Side-chain changes in an antibody Fv directed at a Deinococcus sigma-70 region 2 protein

The target is an RNA polymerase sigma-70 region 2 domain-containing protein from Deinococcus, or possibly one domain of it: MIPTAIPSPCEEALRGLAAGQDDLRRCIETLTPMLFALAHRLHLPEERREAAVGDALSDIRQHCGQWPRTQLPAQVWVLAVARRRFLSSSAA

The starting binder is an antibody Fv: VH: EVQLVQSGAEVKKPGESLKISCKGSGYIFVAQILGWVRQMPGKGLEWMGIIIVLYDETRYSPSFQGQVTISADKSISTAYLQWSSLKASDTAMYYCARIEVQISGKLYLDYWGQGTLVTVSS VL: QSVLTQPPSVSGAPGQRVTISCTGSSSNLRADNSVHWYQQLPGTAPKLLIYGNNKRPSGVPDRFSGSKSGTSASLAITGLQSEDEADYYCQSAERRSFYIVFGGGTKLTVL

Predicted starting complex, target first:
């Protein structure tokens, strides 16, 4: 018997996107405020945040099919996307 | 340049408390995942646990759950490892390290502190 | 308690090639899992040597190489030099729990 953990809204959104769920709006509504909060806390300049969050959402949509096999917790995976998009410019 | 600088060596008696530190520079601290690794004299590396600084969320190895506390102070870019009551078996070298997390799922320790030797003897 | 098994020691003469194995199970070294390697010179902290099975960080000579096949990984060192004498650790992760797994370590002696 495996204990049931209640998935976070972030985990639910990523699962929905990875499974190709039709409710894209709900997934975006969950992830967008999270990504804006990350952009703020990672010190992205305010004038760049809207475009950067849009880019991160695009990255998530492009790569979320891979997320389940990474086995990373959803919030950690989203942090990795945000770091790559918002902060990391040195990896060519 | 990324640097992790740990506090100095400690000589303690059983039953005493201890808090050792790991100060980071050259990166945005709040974005990091930092971990602690124990190395007992003449032995290999043992993972103890991590802190996801942004979320103030810790994860512990089962062997260390309830035995130590991992924490961070974002205002001074410092992570901590602490014991409420040291045992002689806690004598070891303790390393902090930054955990790189890639969207591909790779998890590895890309930068290490110099280590803090903790000696616990009666 | 390591779930990754390494030989306790290996040795080689200068200029030779040595390999260090790291063997896991289908549960901890799945095809989509990576193995990483660390070098620990005597009296120093470990340092990242190889990541993502076969990638070298900047500053690591190309005589160090890594590979992974099935549940086994290997670190190869060619052109062995006296400064290569160190302990070498492989590492994987149970990524869902953030449980880092180190191998038991291999002492490399340069004859």
């Amino acid at each position: 018997m495996i204990p049931t953990a209640i998935p976070s809204p972030c985990e639910e959104a990523l699962r929905g996107l990875a499974a190709g769920q039709d409710d894209l709006r709900r997934c975006i509504e969950t992830l967008t405020p999270m990504l804006f909060a990350l952009a703020h806390r990672l010190h992205l300049p305010e004038e760049r945040r809207e475009a950067a969050v849009g880019d991160a959402l695009s990255d998530i949509r492009q790569h979320c099919g891979q997320w389940p096999r990474t086995q990373l917790p959803a919030q950690v995976w989203v942090l990795a996307v945000a770091r790559r998009r918002f902060l990391s410019s040195s990896a060519a | 340049e990324v640097q992790l600088v740990q506090s100095g060596a400690e000589v303690k008696k059983p039953g005493e408390s201890l808090k050792i530190s790991c100060k980071g520079s050259g990166y945005i601290f709040v974005a990091q995942i930092l971990g602690w690794v124990r190395q007992m004299p003449g032995k290999g590396l043992e993972w103890m646990g991590i802190i996801i600084v942004l979320y103030d969320e810790t994860r512990y190895s089962p062997s260390f759950q309830g035995q130590v506390t991992i924490s961070a102070d974002k205002s001074i870019s410092t992570a901590y490892l602490q014991w409420s009551s040291l045992k002689a078996s806690d004598t070891a070298m303790y390393y902090c390290a930054r955990i790189e997390v890639q969207i591909s799922g790779k998890l590895y320790l890309d930068y290490w502190g110099q280590g803090t030797l903790v000696t616990v003897s009666s | 308690q390591s779930v990754l098994t390494q030989p306790p020691s290996v040795s080689g003469a200068p200029g030779q090639r040595v390999t260090i194995s790291c063997t896991g199970s289908s549960s901890n070294l799945r095809a989509d899992n990576s193995v990483h390697w660390y070098q620990q010179l005597p009296g120093t902290a470990p340092k990242l040597l190889i990541y993502g099975n076969n990638k070298r960080p900047s500053g690591v000579p190309d005589r160090f190489s890594g590979s992974k096949s099935g549940t086994s990984a290997s670190l190869a060192i060619t052109g062995l030099q006296s400064e290569d004498e160190a302990d070498y650790y492989c590492q994987s992760a149970e990524r869902r729990s953030f449980y880092i797994v180190f191998g038991g370590g291999t002492k490399l002696t340069v004859l």

Binder residues carry the prefix H: for the heavy chain or L: for the light chain, and target residues have no prefix. Numbering is sequential along each chain. Every structure and binding outcome described here comes from prediction rather than experiment.

The site is largely helical. Its nonpolar side chains include Leu38, Leu42, Val76, Leu79, Ala80, Val81 and Leu87, with Arg41, Arg83 and Arg84 interspersed, and a loop runs from Gln71 to Pro73. In the starting design, CDR-H3 rests H:Ile103 on Ala80, Val81 and Arg84 and forms a salt bridge from H:Glu100 to Arg83. CDR-H1 meets Arg83 and Leu87, CDR-H2 meets Leu38, Arg41 and Gln75, and the light chain lies mainly along the loop. This design is the first reference. Each variant is made from the current reference and replaces it only if it fares better.

With H:Ser104Asp, in CDR-H3, predicted binding is improved. The serine only grazes Thr70, and the aspartate is in similarly light contact with Gln66 and Thr70. Elsewhere H:Val30 gains packing on Leu42, while the light chain gives up some packing on the loop and L:Arg96 no longer sits near the like-charged Arg15. The local contacts do not explain the gain, although a negative charge may suit this arginine-rich site. The variant becomes the reference.

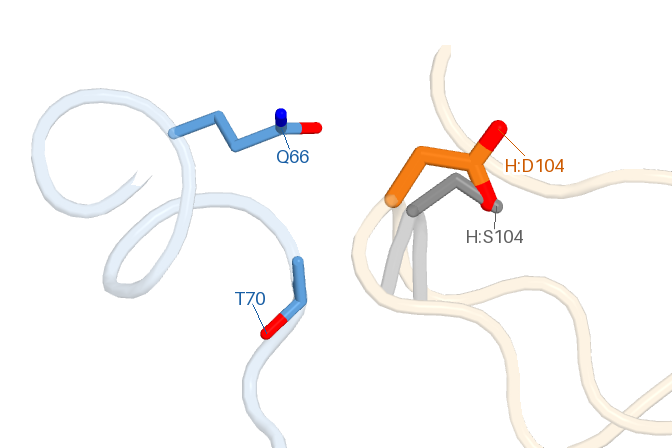
H:Ser104Asp beside Gln66 and Thr70, with the old side chain in gray, the new one in orange and target residues in blue. Dashes in these pictures mark polar contacts in a single prediction; only those that persist from model to model count as bonds in the text.

At the same position, H:Asp104Gln is predicted to destabilize the complex greatly. The variant cannot be placed reliably on the target, so its contacts are unknown. Glutamine is longer than both serine and aspartate and lacks the charge of the latter, and either difference could matter. The aspartate is kept.

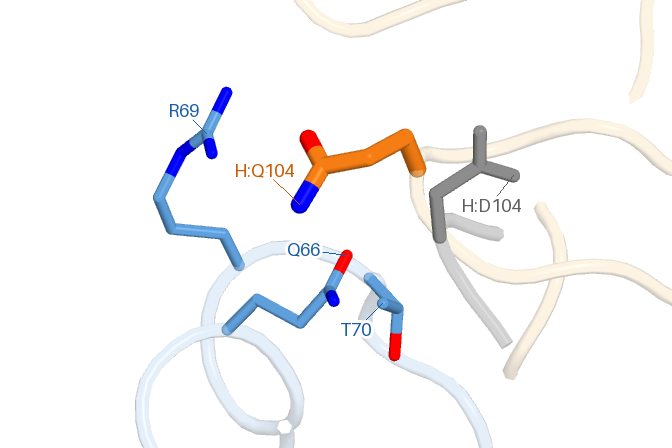
H:Asp104Gln overlaid on the reference pose, near Gln66, Arg69 and Thr70.

The variant H:Val30Ile + H:Tyr55Asp is predicted to bind far more weakly. In the reference, H:Val30 of CDR-H1 lies against Leu42, while H:Tyr55 of CDR-H2 covers Gln75 and Leu79 and hydrogen-bonds to the Gln75 backbone. No dependable model of the new complex emerges. Replacing an aromatic ring with a short, charged group plausibly removes that packing, but the larger isoleucine may also contribute. Neither change is kept.

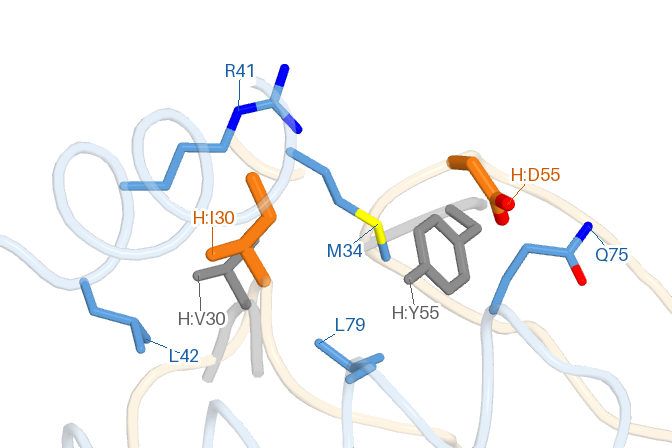
H:Val30Ile + H:Tyr55Asp with Met34, Arg41, Leu42, Gln75 and Leu79.

For H:Tyr27Leu + H:Ile52Arg, predicted binding is reduced. H:Tyr27 in CDR-H1 has no persistent contact with the target, H:Ile52 in CDR-H2 just reaches Val76 and Leu79, and the variant's binding geometry is uncertain. Arginine could bring a bulky charge against a nonpolar patch, or the tyrosine could be needed to support its own loop. The two effects cannot be separated, and the reference stands.

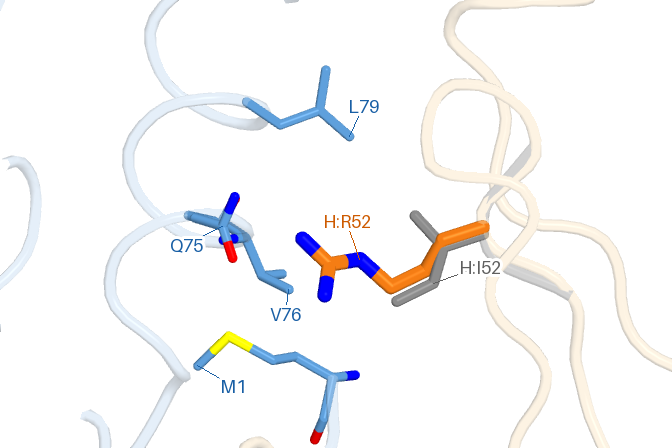
H:Ile52Arg overlaid on the reference pose, near Met1, Gln75, Val76 and Leu79.

In CDR-L3, L:Arg95Tyr + L:Phe98Tyr sharply reduces predicted binding. The arginine lies against Thr70 and hydrogen-bonds to its backbone, and the phenylalanine rests on Val76. The variant's position on the target is unresolved. One tyrosine may fail to reproduce the arginine's hydrogen bond, or the other may push a hydroxyl group into nonpolar surroundings. Both changes are discarded.

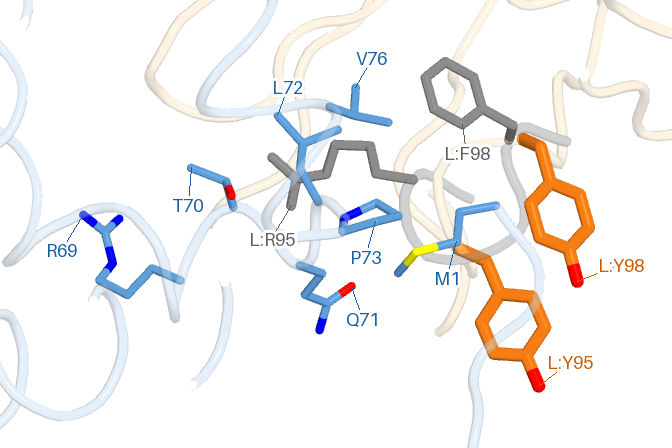
L:Arg95Tyr + L:Phe98Tyr overlaid on the reference pose, near Thr70, Gln71, Leu72, Pro73 and Val76.

H:Ile103Thr leaves predicted binding essentially unchanged. This CDR-H3 isoleucine contacts His63, Trp77, Ala80 and Val81. Threonine retains the backbone hydrogen bond to Trp77 and the packing on Ala80 and Val81, and exchanges the rest for a hydrogen bond to Arg84. The polar contact may roughly repay the lost nonpolar surface. Isoleucine stays in the reference.

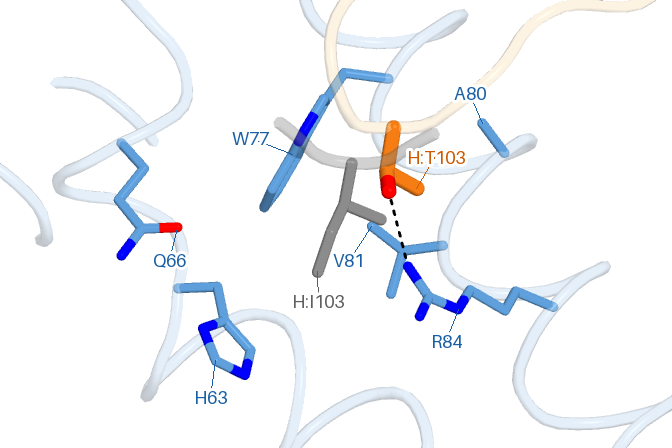
H:Ile103Thr with His63, Trp77, Ala80, Val81 and Arg84.

H:Arg59Met, in CDR-H2, is predicted to stabilize the complex. The arginine lies against Met1, whereas the methionine only brushes Pro73. The contact of H:Val30 with Leu42 and a backbone hydrogen bond from H:Leu54 to Arg41 are also lost, so the contacts do not account for the gain. Removing a positive charge may ease the approach to an arginine-rich surface. The methionine is carried forward.

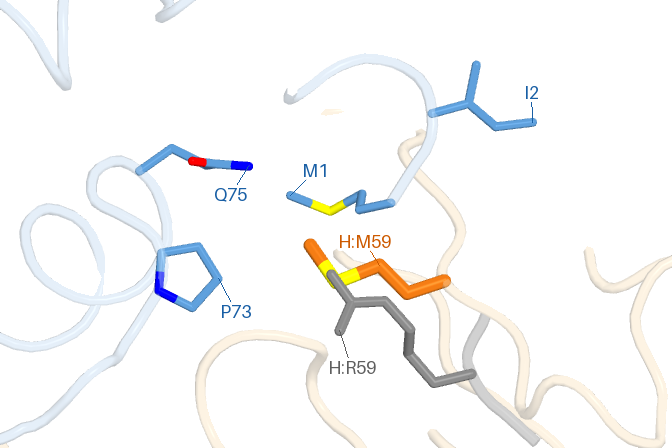
H:Arg59Met with Met1, Ile2, Pro73 and Gln75.

The CDR-H3 variant H:Gln102Val is predicted to bind more weakly. Glutamine makes marginal contact with Leu72 and Ala80, valine only with Leu72, and nearby H:Leu107 gains packing on Leu72. These small shifts offer no clear cause, though a beta-branched residue may alter the preferred shape of CDR-H3. Glutamine is retained.

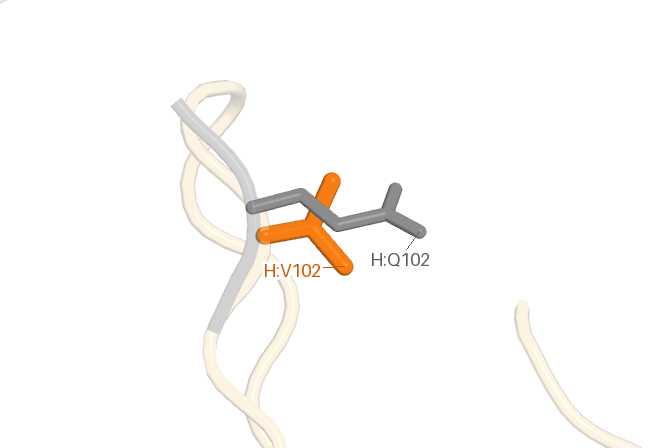
H:Gln102Val, with no target residue close enough to be drawn.

With H:Leu54Val, in CDR-H2, the Fv is predicted to bind more tightly. Both side chains meet Leu38 and Arg41, but valine, although smaller, also contacts Leu79. In addition, H:Tyr55 now reaches Leu38 and H:Val30 regains Leu42. The shorter side chain probably lets CDR-H1 and CDR-H2 settle closer to the helices. This variant is the new reference.

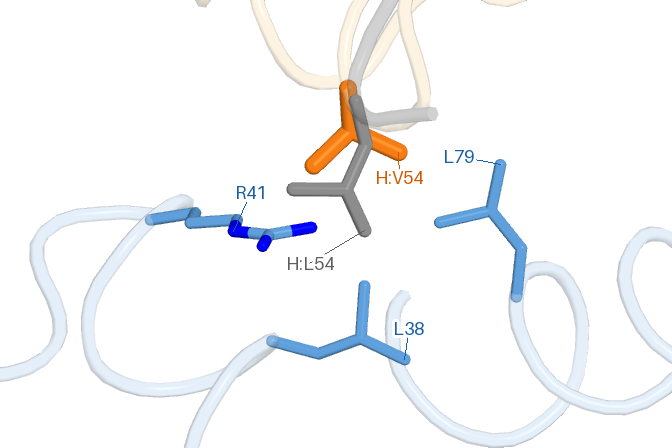
H:Leu54Val with Leu38, Arg41 and Leu79.

The reversion H:Met59Arg reduces predicted binding. In the current reference the methionine rests on Ile2, while the restored arginine merely grazes Pro73. Methionine is thus favored with either leucine or valine at H:54, which suggests that an uncharged, nonpolar side chain suits this position. Methionine stays.

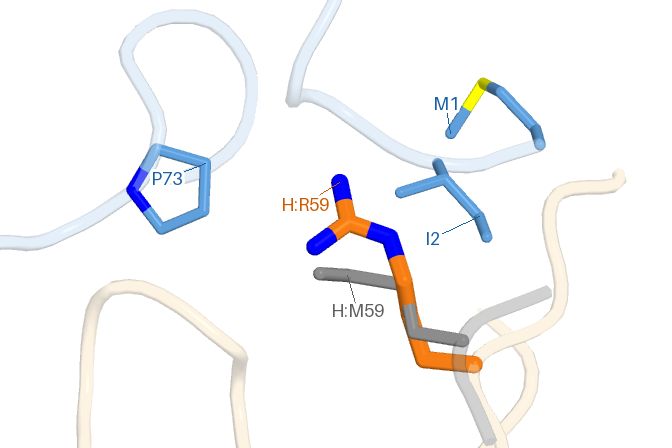
H:Met59Arg with Met1, Ile2 and Pro73.

Predicted binding is about the same with L:Phe98Leu. Leucine covers Val76 as phenylalanine does, and L:Arg95 loses its contact with Leu72 at no evident cost. An aromatic ring appears unnecessary at this CDR-L3 position. The reference is left as it is.

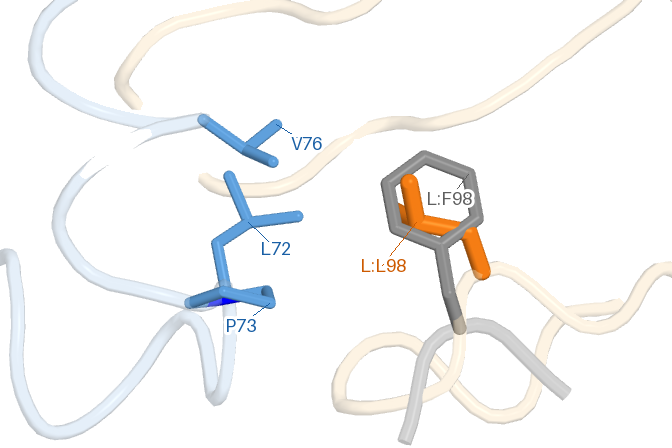
L:Phe98Leu with Leu72, Pro73 and Val76.

H:Ile28Val, in CDR-H1, makes little difference to predicted binding. Either side chain lies against Leu87, so the extra carbon of isoleucine seems to contribute little. The change is not adopted.

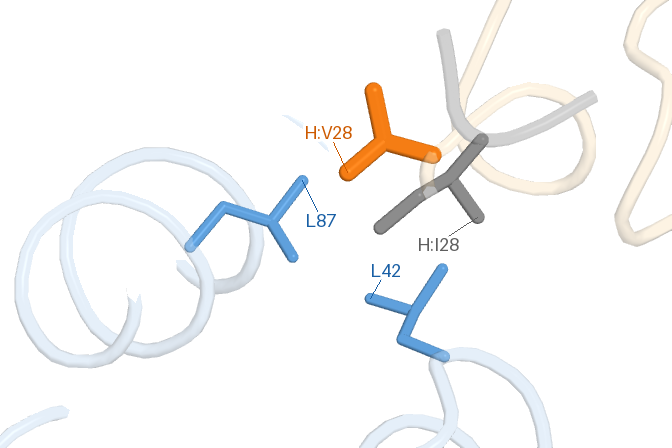
H:Ile28Val with Leu42 and Leu87.

For H:Thr58Phe, in CDR-H2, predicted binding is effectively unchanged. Threonine just reaches Met1, and phenylalanine makes no lasting contact with the target. The ring presumably finds no surface to cover, and threonine is kept.

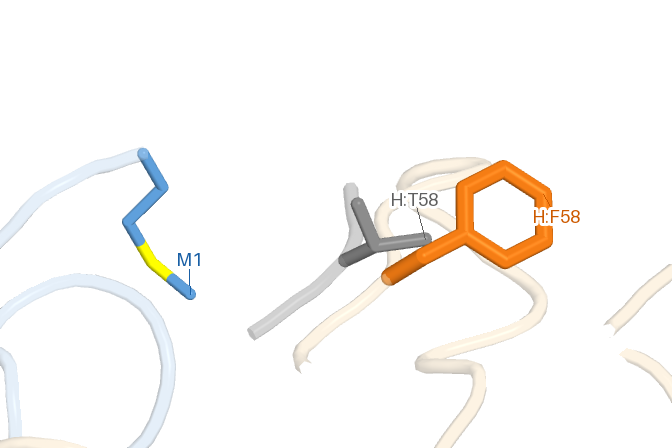
H:Thr58Phe with Met1.

The pair H:Ile33Phe + L:Phe98Leu is predicted to stabilize the complex. In CDR-H1, isoleucine only skims Val76, whereas phenylalanine spans Val76, Leu79 and Arg83. L:Leu98 maintains contact with Val76, and L:Arg95 gains a hydrogen bond to Gln71 while losing Leu72. Because L:Phe98Leu alone is neutral in this same reference, the gain most likely comes from the ring at H:33 filling space against the helix. Both changes enter the reference.

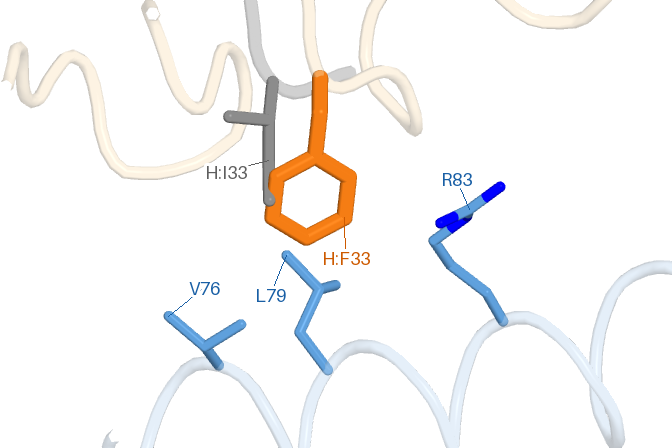
H:Ile33Phe with Val76, Leu79 and Arg83.

L:Arg96Thr, in CDR-L3, has no appreciable effect on predicted binding. Both residues form a backbone-to-backbone hydrogen bond with Gln71, and threonine adds some packing there. A main-chain bond does not require a particular side chain, which may explain the tolerance. Arginine is retained.

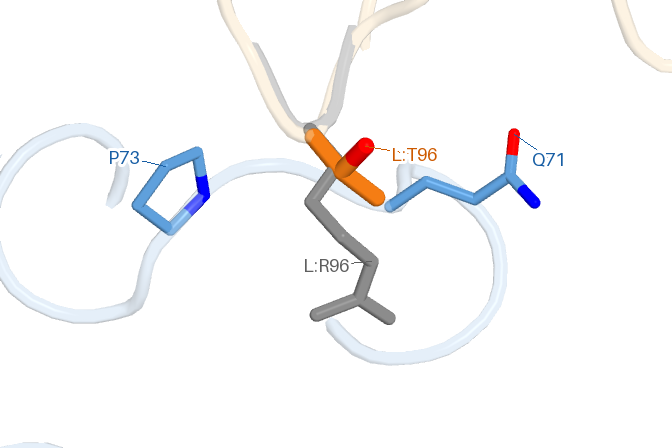
L:Arg96Thr with Gln71 and Pro73.

The best design overall carries H:Ile33Phe + H:Leu54Val + H:Arg59Met + H:Ser104Asp + L:Phe98Leu. Its interface is modelled with confidence, and it is predicted to bind far more tightly than the starting Fv. Its sequence is: VH: EVQLVQSGAEVKKPGESLKISCKGSGYIFVAQFLGWVRQMPGKGLEWMGIIIVVYDETMYSPSFQGQVTISADKSISTAYLQWSSLKASDTAMYYCARIEVQIDGKLYLDYWGQGTLVTVSS VL: QSVLTQPPSVSGAPGQRVTISCTGSSSNLRADNSVHWYQQLPGTAPKLLIYGNNKRPSGVPDRFSGSKSGTSASLAITGLQSEDEADYYCQSAERRSLYIVFGGGTKLTVL

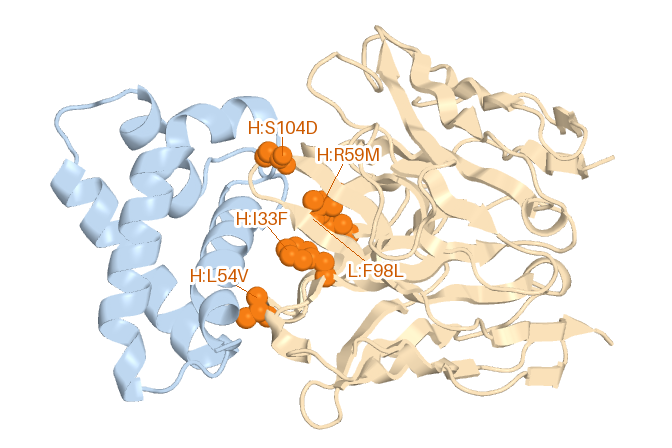
The whole final complex, with the target in pale blue, the binder in pale orange and the side chains that differ from the start as orange spheres.

Against this target, the predictions favor well-fitted nonpolar side chains on the helical face: an aromatic ring at H:33 over Val76, Leu79 and Arg83, and a compact valine at H:54 against Leu38, Arg41 and Leu79. They also favor methionine at H:59 beside Ile2 and aspartate at H:104. The modelled interface further rests on H:Tyr55 at Gln75, L:Arg95 at Thr70, isoleucine or threonine at H:103, and the salt bridge from H:Glu100 to Arg83, which no variant tests. Smaller side chains are tolerated at H:28, L:96 and L:98. The predictions disfavor arginine at H:59, valine at H:102 and glutamine at H:104, as well as H:Val30Ile + H:Tyr55Asp, H:Tyr27Leu + H:Ile52Arg and L:Arg95Tyr + L:Phe98Tyr, whose costs are known only as pairs.